Designing a minibinder against a bacterial ABM domain-containing protein

The starting design is an 85-residue helical minibinder that rests its second and third helices against the target, a bacterial ABM domain-containing protein. All structures and binding effects described here come from computation, not from experiment.

Target sequence: MPITRFIYITIDPADVDKAVDIWKKECGPLMIQQKGCISERLLRSRDAHEFISCSEWDSEADIEMYAHSDAHAEIVRHTRRLKGAKAEVKLYEAVT

Starting design: SKVEAFAAKLKEQEAEYRELAAQVEALKEAGDKEGLKALWKEIDKVALANYKEVMKLFDALSEEDKERNQALLEANWELVRELRR

The predicted pose of the binder on its target:
Amino acid sequence: MPITRFIYITIDPADVDKAVDIWKKECGPLMIQQKGCISERLLRSRDAHEFISCSEWDSEADIEMYAHSDAHAEIVRHTRRLKGAKAEVKLYEAVT
Amino acid sequence: SKVEAFAAKLKEQEAEYRELAAQVEALKEAGDKEGLKALWKEIDKVALANYKEVMKLFDALSEEDKERNQALLEANWELVRELRR
Repeated sequence: MPITRFIYITIDPADVDKAVDIWKKECGPLMIQQKGCISERLLRSRDAHEFISCSEWDSEADIEMYAHSDAHAEIVRHTRRLKGAKAEVKLYEAVT
Repeated sequence: SKVEAFAAKLKEQEAEYRELAAQVEALKEAGDKEGLKALWKEIDKVALANYKEVMKLFDALSEEDKERNQALLEANWELVRELRR
């Protein structure tokens, strides 16, 4: 069953451009290469200093494999360069 | 040159991915599920190491050369996605 994975990321306003650059170069391209990852997109809030990583996966099992992978650890390592950033992961299935 | 080193690395990785793909197919034909599991773990390690290496070479390119070689970089990423389908 396809699963949509949202990562809600709040960051320091001064780091917005840095966050976009890190994601473009180090995180998004690596994530889209993972087994079961169908799509990935980074969204920036128009009103707040918040991003959403929106990815679509073939299954929750693929997300679980990814979450324990060295690739995931690498992505997390790069995002920790954004001091003070906070992230929350939520999984959804489409009901329509 | 930096561009030549980048291009040479892409060719090297492409050959490696083709060899891994052939190994996947052979194990599938043999019905070797334990071998496939071990091979997928190896592919994960190779793909991550290759990603880090190609990005290091790409990031060292000038902005002009990055623009000129973006399509080649993306083709390299697509090979990994195809290997993992």

On binder helix 2, L48 lies against target L30, D70, A71 and E74. Binder Y51 covers target P29 and L30 and hydrogen-bonds to the backbone of K25, while binder K52 forms a salt bridge with target E74. On helix 3, binder W77 and V80 meet target Q33, and binder R81 and R84 reach the backbone in and around the loop that follows it. Every mutation is in the binder, and each mutant is made from and compared with the running best, initially the starting design.

Mutant 1. What does L48K+R84Q do? Prediction: a large loss. L48 sits between two target helices, and R84 hydrogen-bonds to the backbone of target Q33 while lying along Q34 and K35. The mutant cannot be placed reliably. A charge beside target L30 and a shorter reach to the loop could each be costly, but their effects cannot be separated.

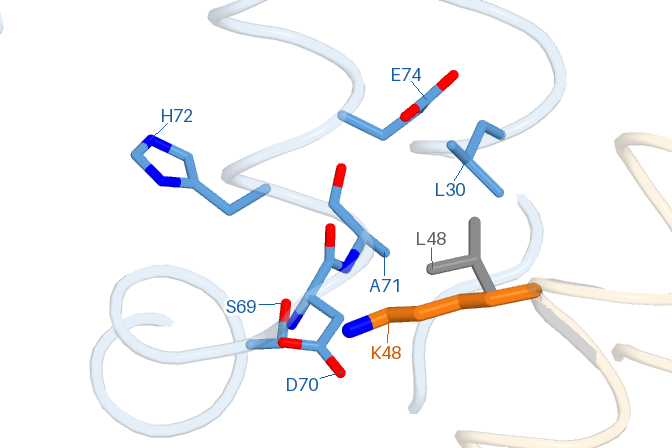
L48K laid onto the earlier pose near target L30, D70, A71 and E74, with the old side chain gray, the new one orange and target residues blue. In every panel, a dashed line is a polar contact in that particular model; the description keeps to bonds found in a majority of the models.

Mutant 2. How does Y51D fare? Prediction: affinity decreases sharply, and the binding position becomes uncertain. Aspartate has no ring to cover target P29 and L30, and it is probably too short to reach the K25 backbone. It would also bring negative charge near target E26.

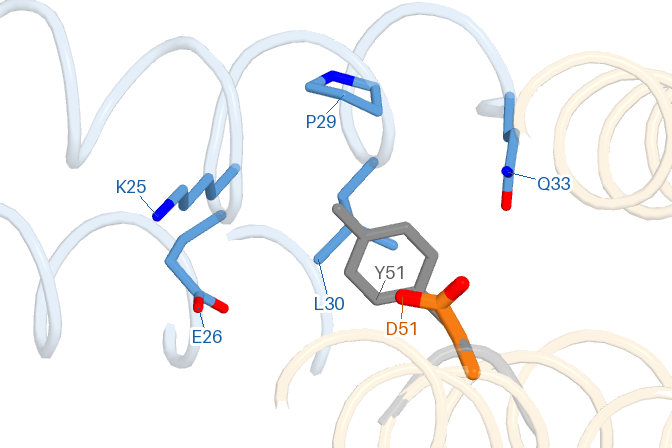
Y51D superimposed on the earlier pose, with target K25, E26, P29 and L30.

Mutant 3. What follows from L48N? Prediction: it is strongly disfavored by the calculation, which finds no dependable arrangement of the complex. Asparagine is close to leucine in size, so the likely problem is polarity: an amide is a poor partner for the nonpolar side chains of target L30 and A71.

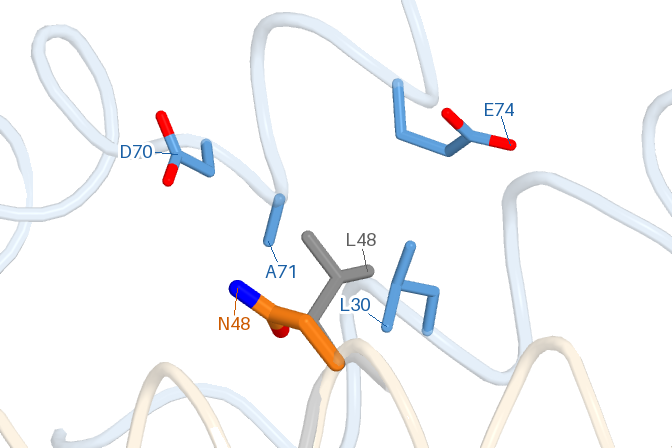
L48N overlaid on the earlier pose beside target L30, D70, A71 and E74.

Mutant 4. What is the effect of K52E? Prediction: much lower affinity, with no well-defined complex. K52 both lies against target E74 and pairs with its charge. Glutamate would turn that attraction into repulsion, which apparently outweighs any benefit from removing a positive charge near target R77.

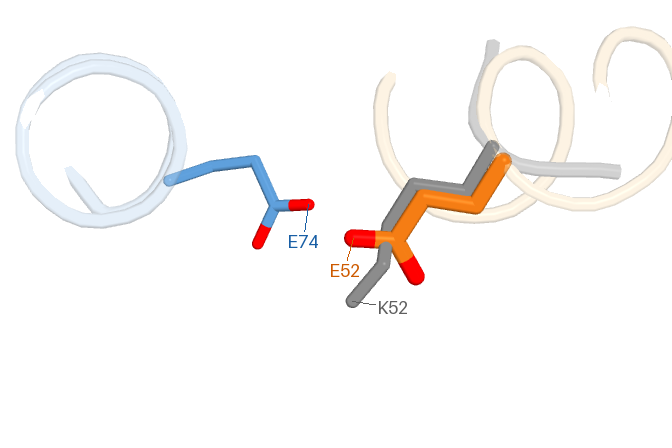
K52E placed on the earlier pose next to target E74.

Mutant 5. How does R81K compare? Prediction: it is expected to hurt. R81 rests on target I32 and Q33 and hydrogen-bonds to the backbones of I32 and I38. Lysine keeps the charge, yet the mutant's placement is doubtful. Arginine's broad, flat guanidinium group is probably better at spanning separate backbone carbonyls.

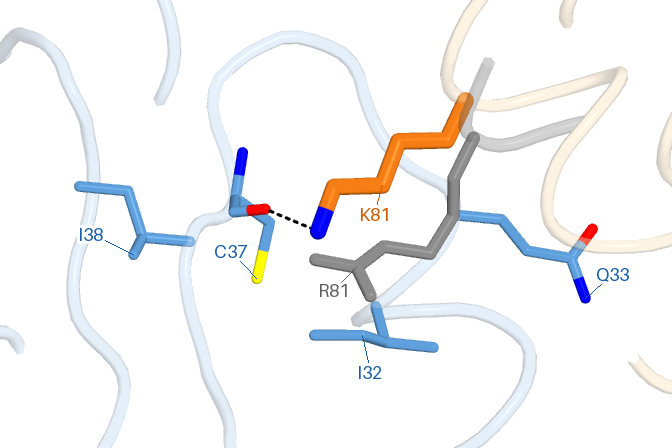
R81K with target I32, Q33, C37 and I38.

Mutant 6. What happens with L48Y? Prediction: affinity decreases, though the loss is milder than with asparagine. No trustworthy contacts emerge. Tyrosine may retain some nonpolar contact with target L30 and A71, but its long, rigid side chain probably fits the space less well than leucine.

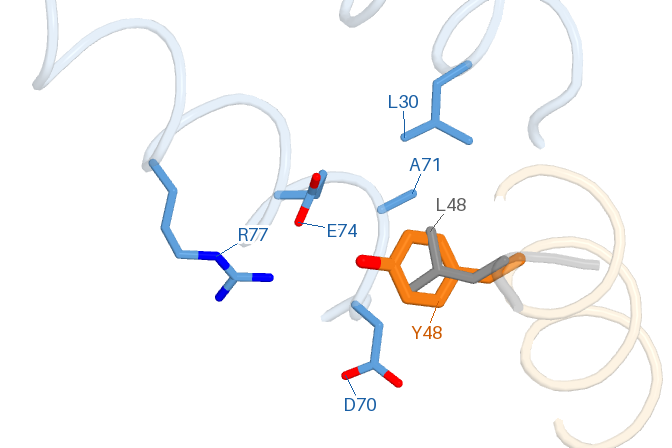
L48Y among target L30, D70, A71, E74 and R77.

Mutant 7. Where does L48R leave the design? Prediction: a large loss, with the binder's position unresolved. Target D70 and E74 might seem inviting partners for arginine, but the site also includes L30 and A71. The results so far suggest that it needs compact nonpolar packing more than a complementary charge.

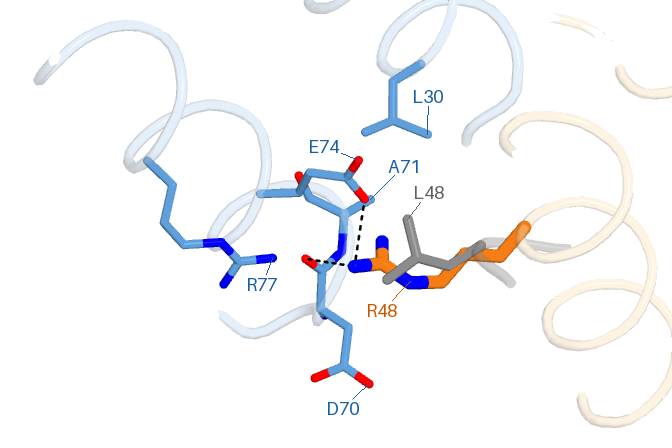
L48R beside target L30, D70, A71, E74 and R77.

Mutant 8. What does R84Y change? Prediction: affinity increases. Tyrosine gives up the hydrogen bond to the backbone of target Q33 but still lies along Q34 and K35, and binder W40 now meets K35 too. Aromatic rings can shelter the hydrocarbon part of a lysine, and removing a positive charge near K35 may also help. R84Y is carried forward.

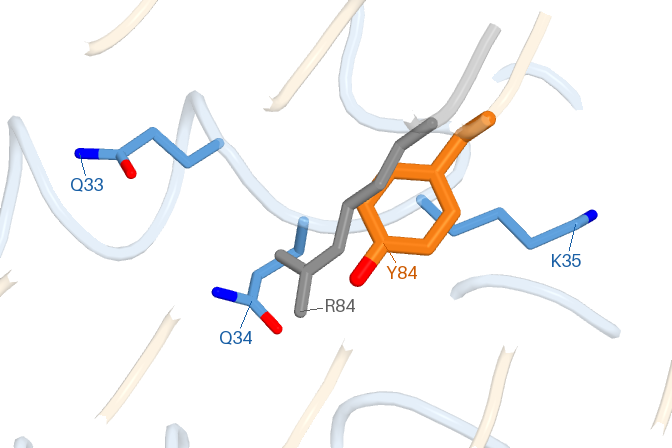
R84Y against target Q33, Q34 and K35.

Mutant 9. What comes of W77T? Prediction: it is expected to hurt considerably, and the complex is no longer modelled with confidence. The large ring system of binder W77 rests on target P29 and Q33. Threonine offers far less surface, and this version of the design seems unable to spare that packing.

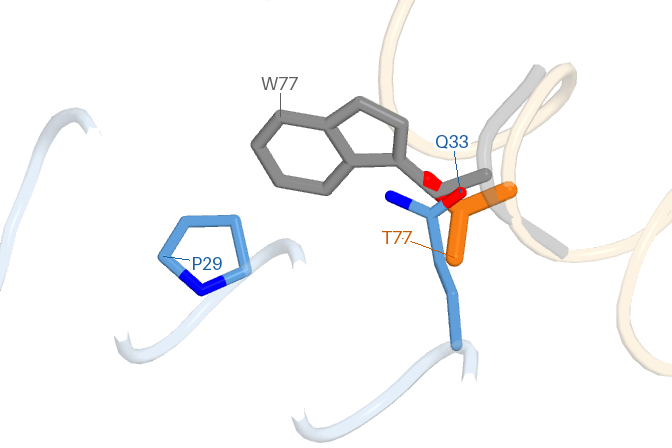
W77T laid over the earlier pose, with target P29 and Q33.

Mutant 10. How does M55R perform? Prediction: affinity is essentially unchanged. M55 only grazes target K25, whereas arginine lies along it and hydrogen-bonds to its backbone. These added contacts bring no clear benefit, for reasons the structure does not reveal. The running best keeps M55.

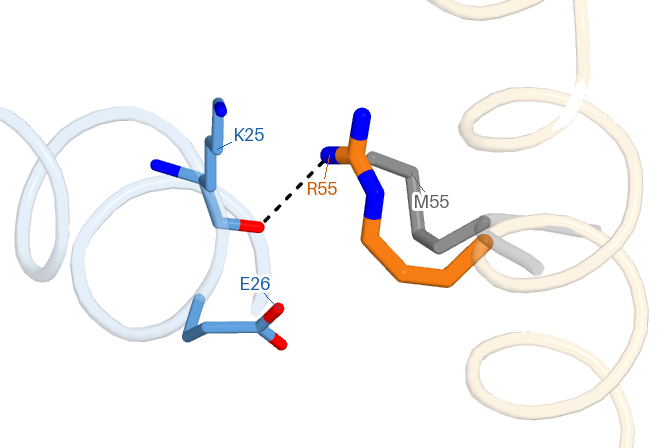
M55R near target K25 and E26.

Mutant 11. What is the result of L48M+R81K? Prediction: affinity is far lower, and no reliable binding geometry appears. Methionine is nonpolar but more flexible than the leucine that fits against target L30, D70 and A71. Lysine puts the backbone bonds to target I32 and I38 at risk. R81K was already unfavorable in the starting design, but the share due to L48M is unknown.

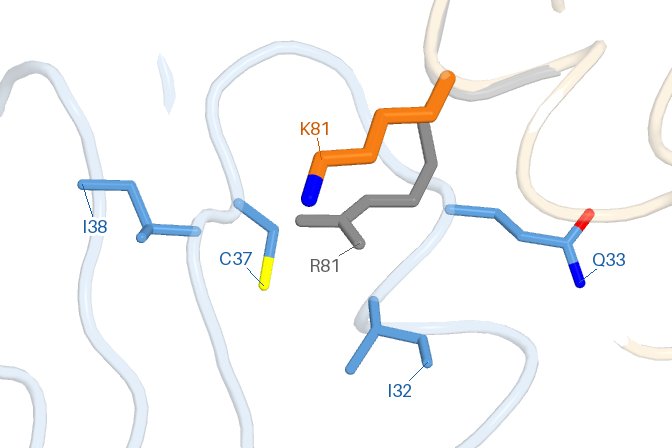
R81K from this mutant, overlaid on the earlier pose with target I32, Q33, C37 and I38.

Mutant 12. What does D59E+Y84R do? Prediction: a loss. Binder D59 sits near the like charge of target E26, while the longer E59 reaches target K25 and forms a salt bridge. Restored R84 lies along target Q33 to K35 and hydrogen-bonds to Q34 and the Q33 backbone. These contacts look attractive and do not explain the decline. Undoing R84Y is a plausible cause, although D59E is not tested alone.

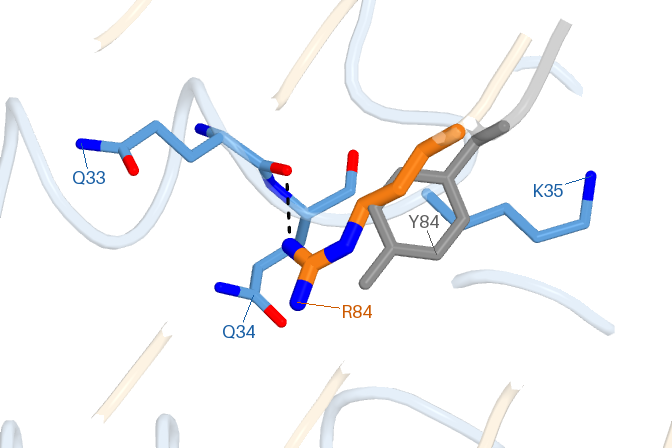
The Y84R mutation of this pair, with target Q33, Q34 and K35.

Mutant 13. How does Y51H+R81M fare? Prediction: the calculation strongly disfavors it and cannot settle the binder's placement. Histidine offers target P29 and L30 a smaller, more polar ring. Methionine cannot donate the hydrogen bonds that R81 makes to the backbones of target I32 and I38. Either mutation, or both, could be responsible.

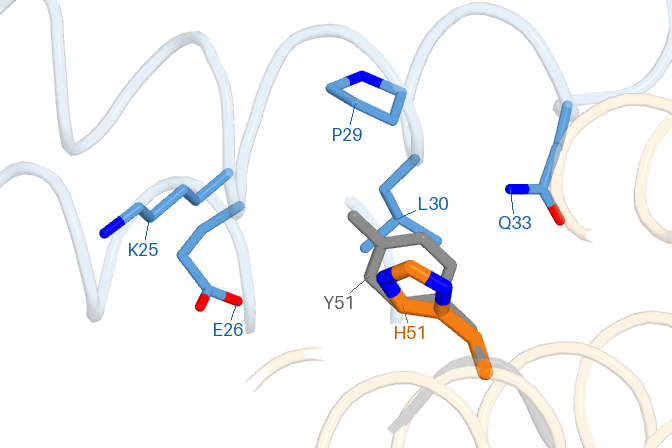
Y51H from this mutant, superimposed on the earlier pose with target K25, E26, P29, L30 and Q33.

Mutant 14. What is the effect of Y51S? Prediction: affinity falls steeply, leaving the interface ill-defined. Serine retains a hydroxyl, but holds it too close to the binder helix to stand in for tyrosine's. It also leaves target P29 and L30 without a ring to cover them. As with aspartate, lost nonpolar bulk is a likely cause.

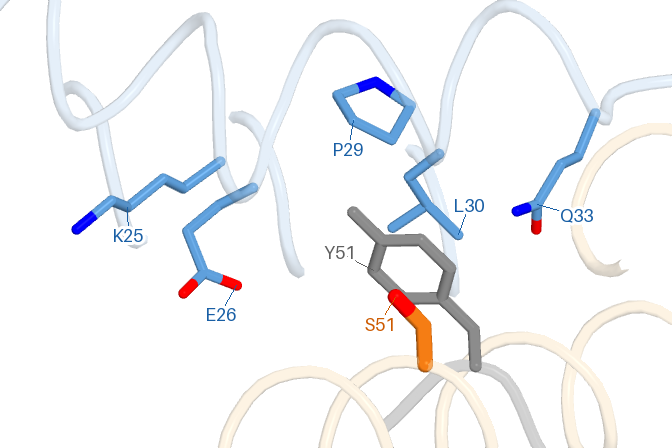
Y51S facing target K25, E26, P29, L30 and Q33.

Mutant 15. What follows from R81N? Prediction: a large loss, with no convincing model of the complex. Asparagine can donate hydrogen bonds, but it is neutral and much shorter than arginine. It probably cannot lie across target I32 and Q33 and still reach the I38 backbone.

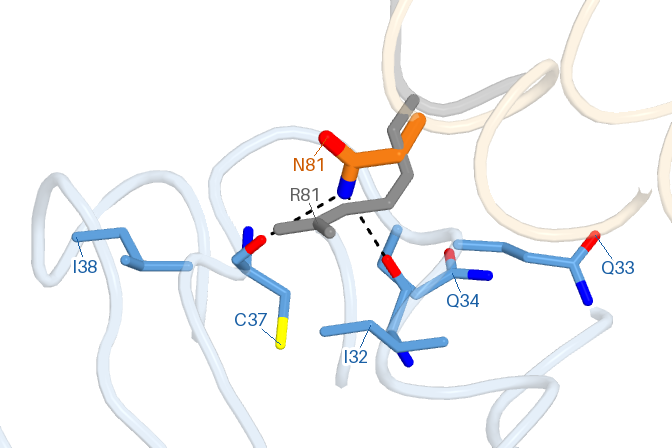
R81N with target I32, Q33, Q34, C37 and I38.

Mutant 16. How does Y51F+M55R compare? Prediction: a large gain. F51 keeps the ring on target P29 and L30 and adds contact with E26, but has no hydroxyl for the K25 backbone. R55 now bonds to that backbone and lies along target K25 and E26. Elsewhere, binder K45 forms a salt bridge with target D70, and binder D44 hydrogen-bonds to the D70 backbone despite their like charges. M55R alone made little difference, so Y51F matters, either by itself or in partnership. One interpretation is that removing the hydroxyl frees the ring to settle while arginine takes over the bond. Both mutations are carried forward.

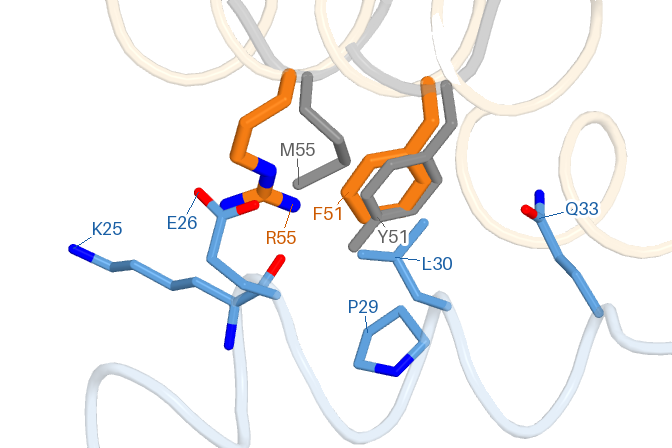
Y51F+M55R with target K25, E26, P29, L30 and Q33.

Mutant 17. What happens with R81K+Y84F? Prediction: affinity is lower. In the running best, R81 bonds to the backbones of target I32, C37 and I38. K81 keeps the bonds to C37 and I38 but loses the one to I32, along with the packing against I32 and Q33. F84 merely brushes target K35, where tyrosine lay along Q34 and K35. The salt bridge from binder K45 to target D70 also disappears. The grip on the loop looks looser, but neither mutation can be singled out.

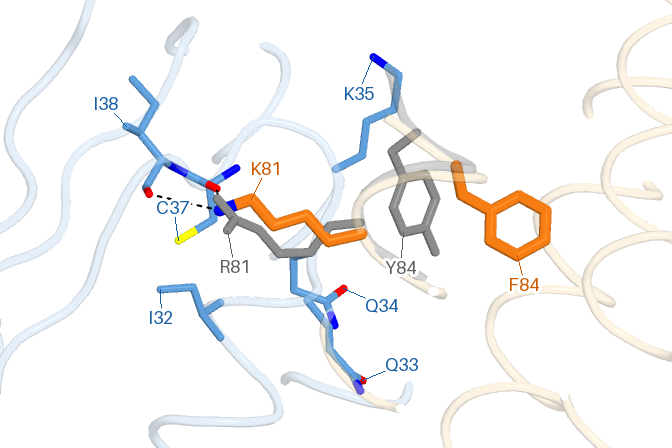
R81K+Y84F beside target I32, Q33, Q34, K35, C37 and I38.

Mutant 18. What does W77T do in the present running best? Prediction: it is favored by the calculation. Threonine gives up tryptophan's packing on target P29 and Q33 and makes only glancing contact with I32 and Q33. Binder D44 and K45 lose their interactions with target D70, including the like-charge approach of D44. The contacts do not readily explain the gain. The same mutation gave a large predicted loss before Y51F+M55R, so that pair may have made the tryptophan dispensable. W77T is carried forward.

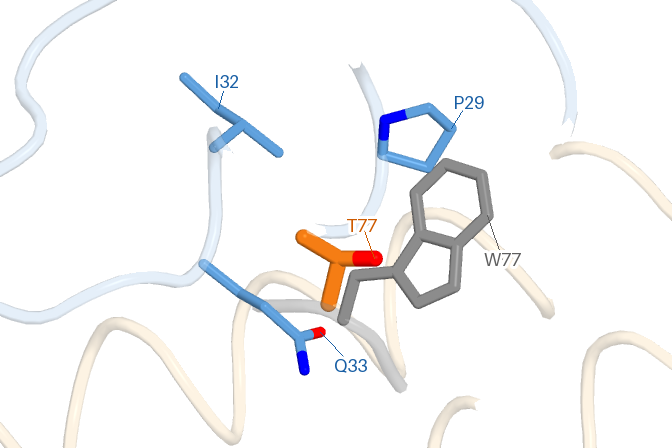
W77T near target P29, I32 and Q33.

The best design overall is mutant 18, which carries Y51F+M55R+W77T+R84Y. Its predicted affinity is much higher than that of the starting design, and its interface is modelled with confidence.

Final design: SKVEAFAAKLKEQEAEYRELAAQVEALKEAGDKEGLKALWKEIDKVALANFKEVRKLFDALSEEDKERNQALLEANTELVRELYR

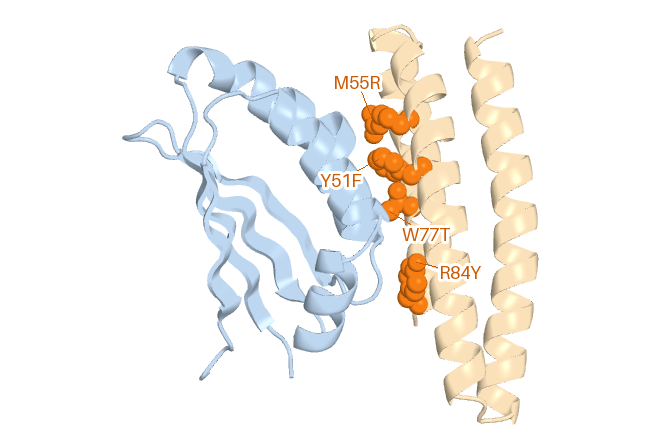
The whole final complex, with the target pale blue, the binder pale orange and the side chains that differ from the start shown as orange spheres.

What does this target want from a binder? Along helix 2, the predictions favor leucine at 48 against target L30 and A71, an aromatic ring at 51 over target P29 and L30, and lysine at 52 opposite target E74. The best combination tried pairs F51 with R55, which supplies the hydrogen bond to the target K25 backbone. Along helix 3, they favor arginine at 81 to engage the backbones of target I32, C37 and I38, and tyrosine at 84 along target Q34 and K35. Binder W40 and V80 add packing on target K35 and Q33, respectively, but are not varied.

The predictions argue against polar, charged or bulky replacements at 48, small polar residues at 51, a negative charge at 52, and shorter side chains at 81, even lysine. Position 77 depends on its surroundings: tryptophan is favored alongside Y51 and M55, and threonine once F51 and R55 are in place.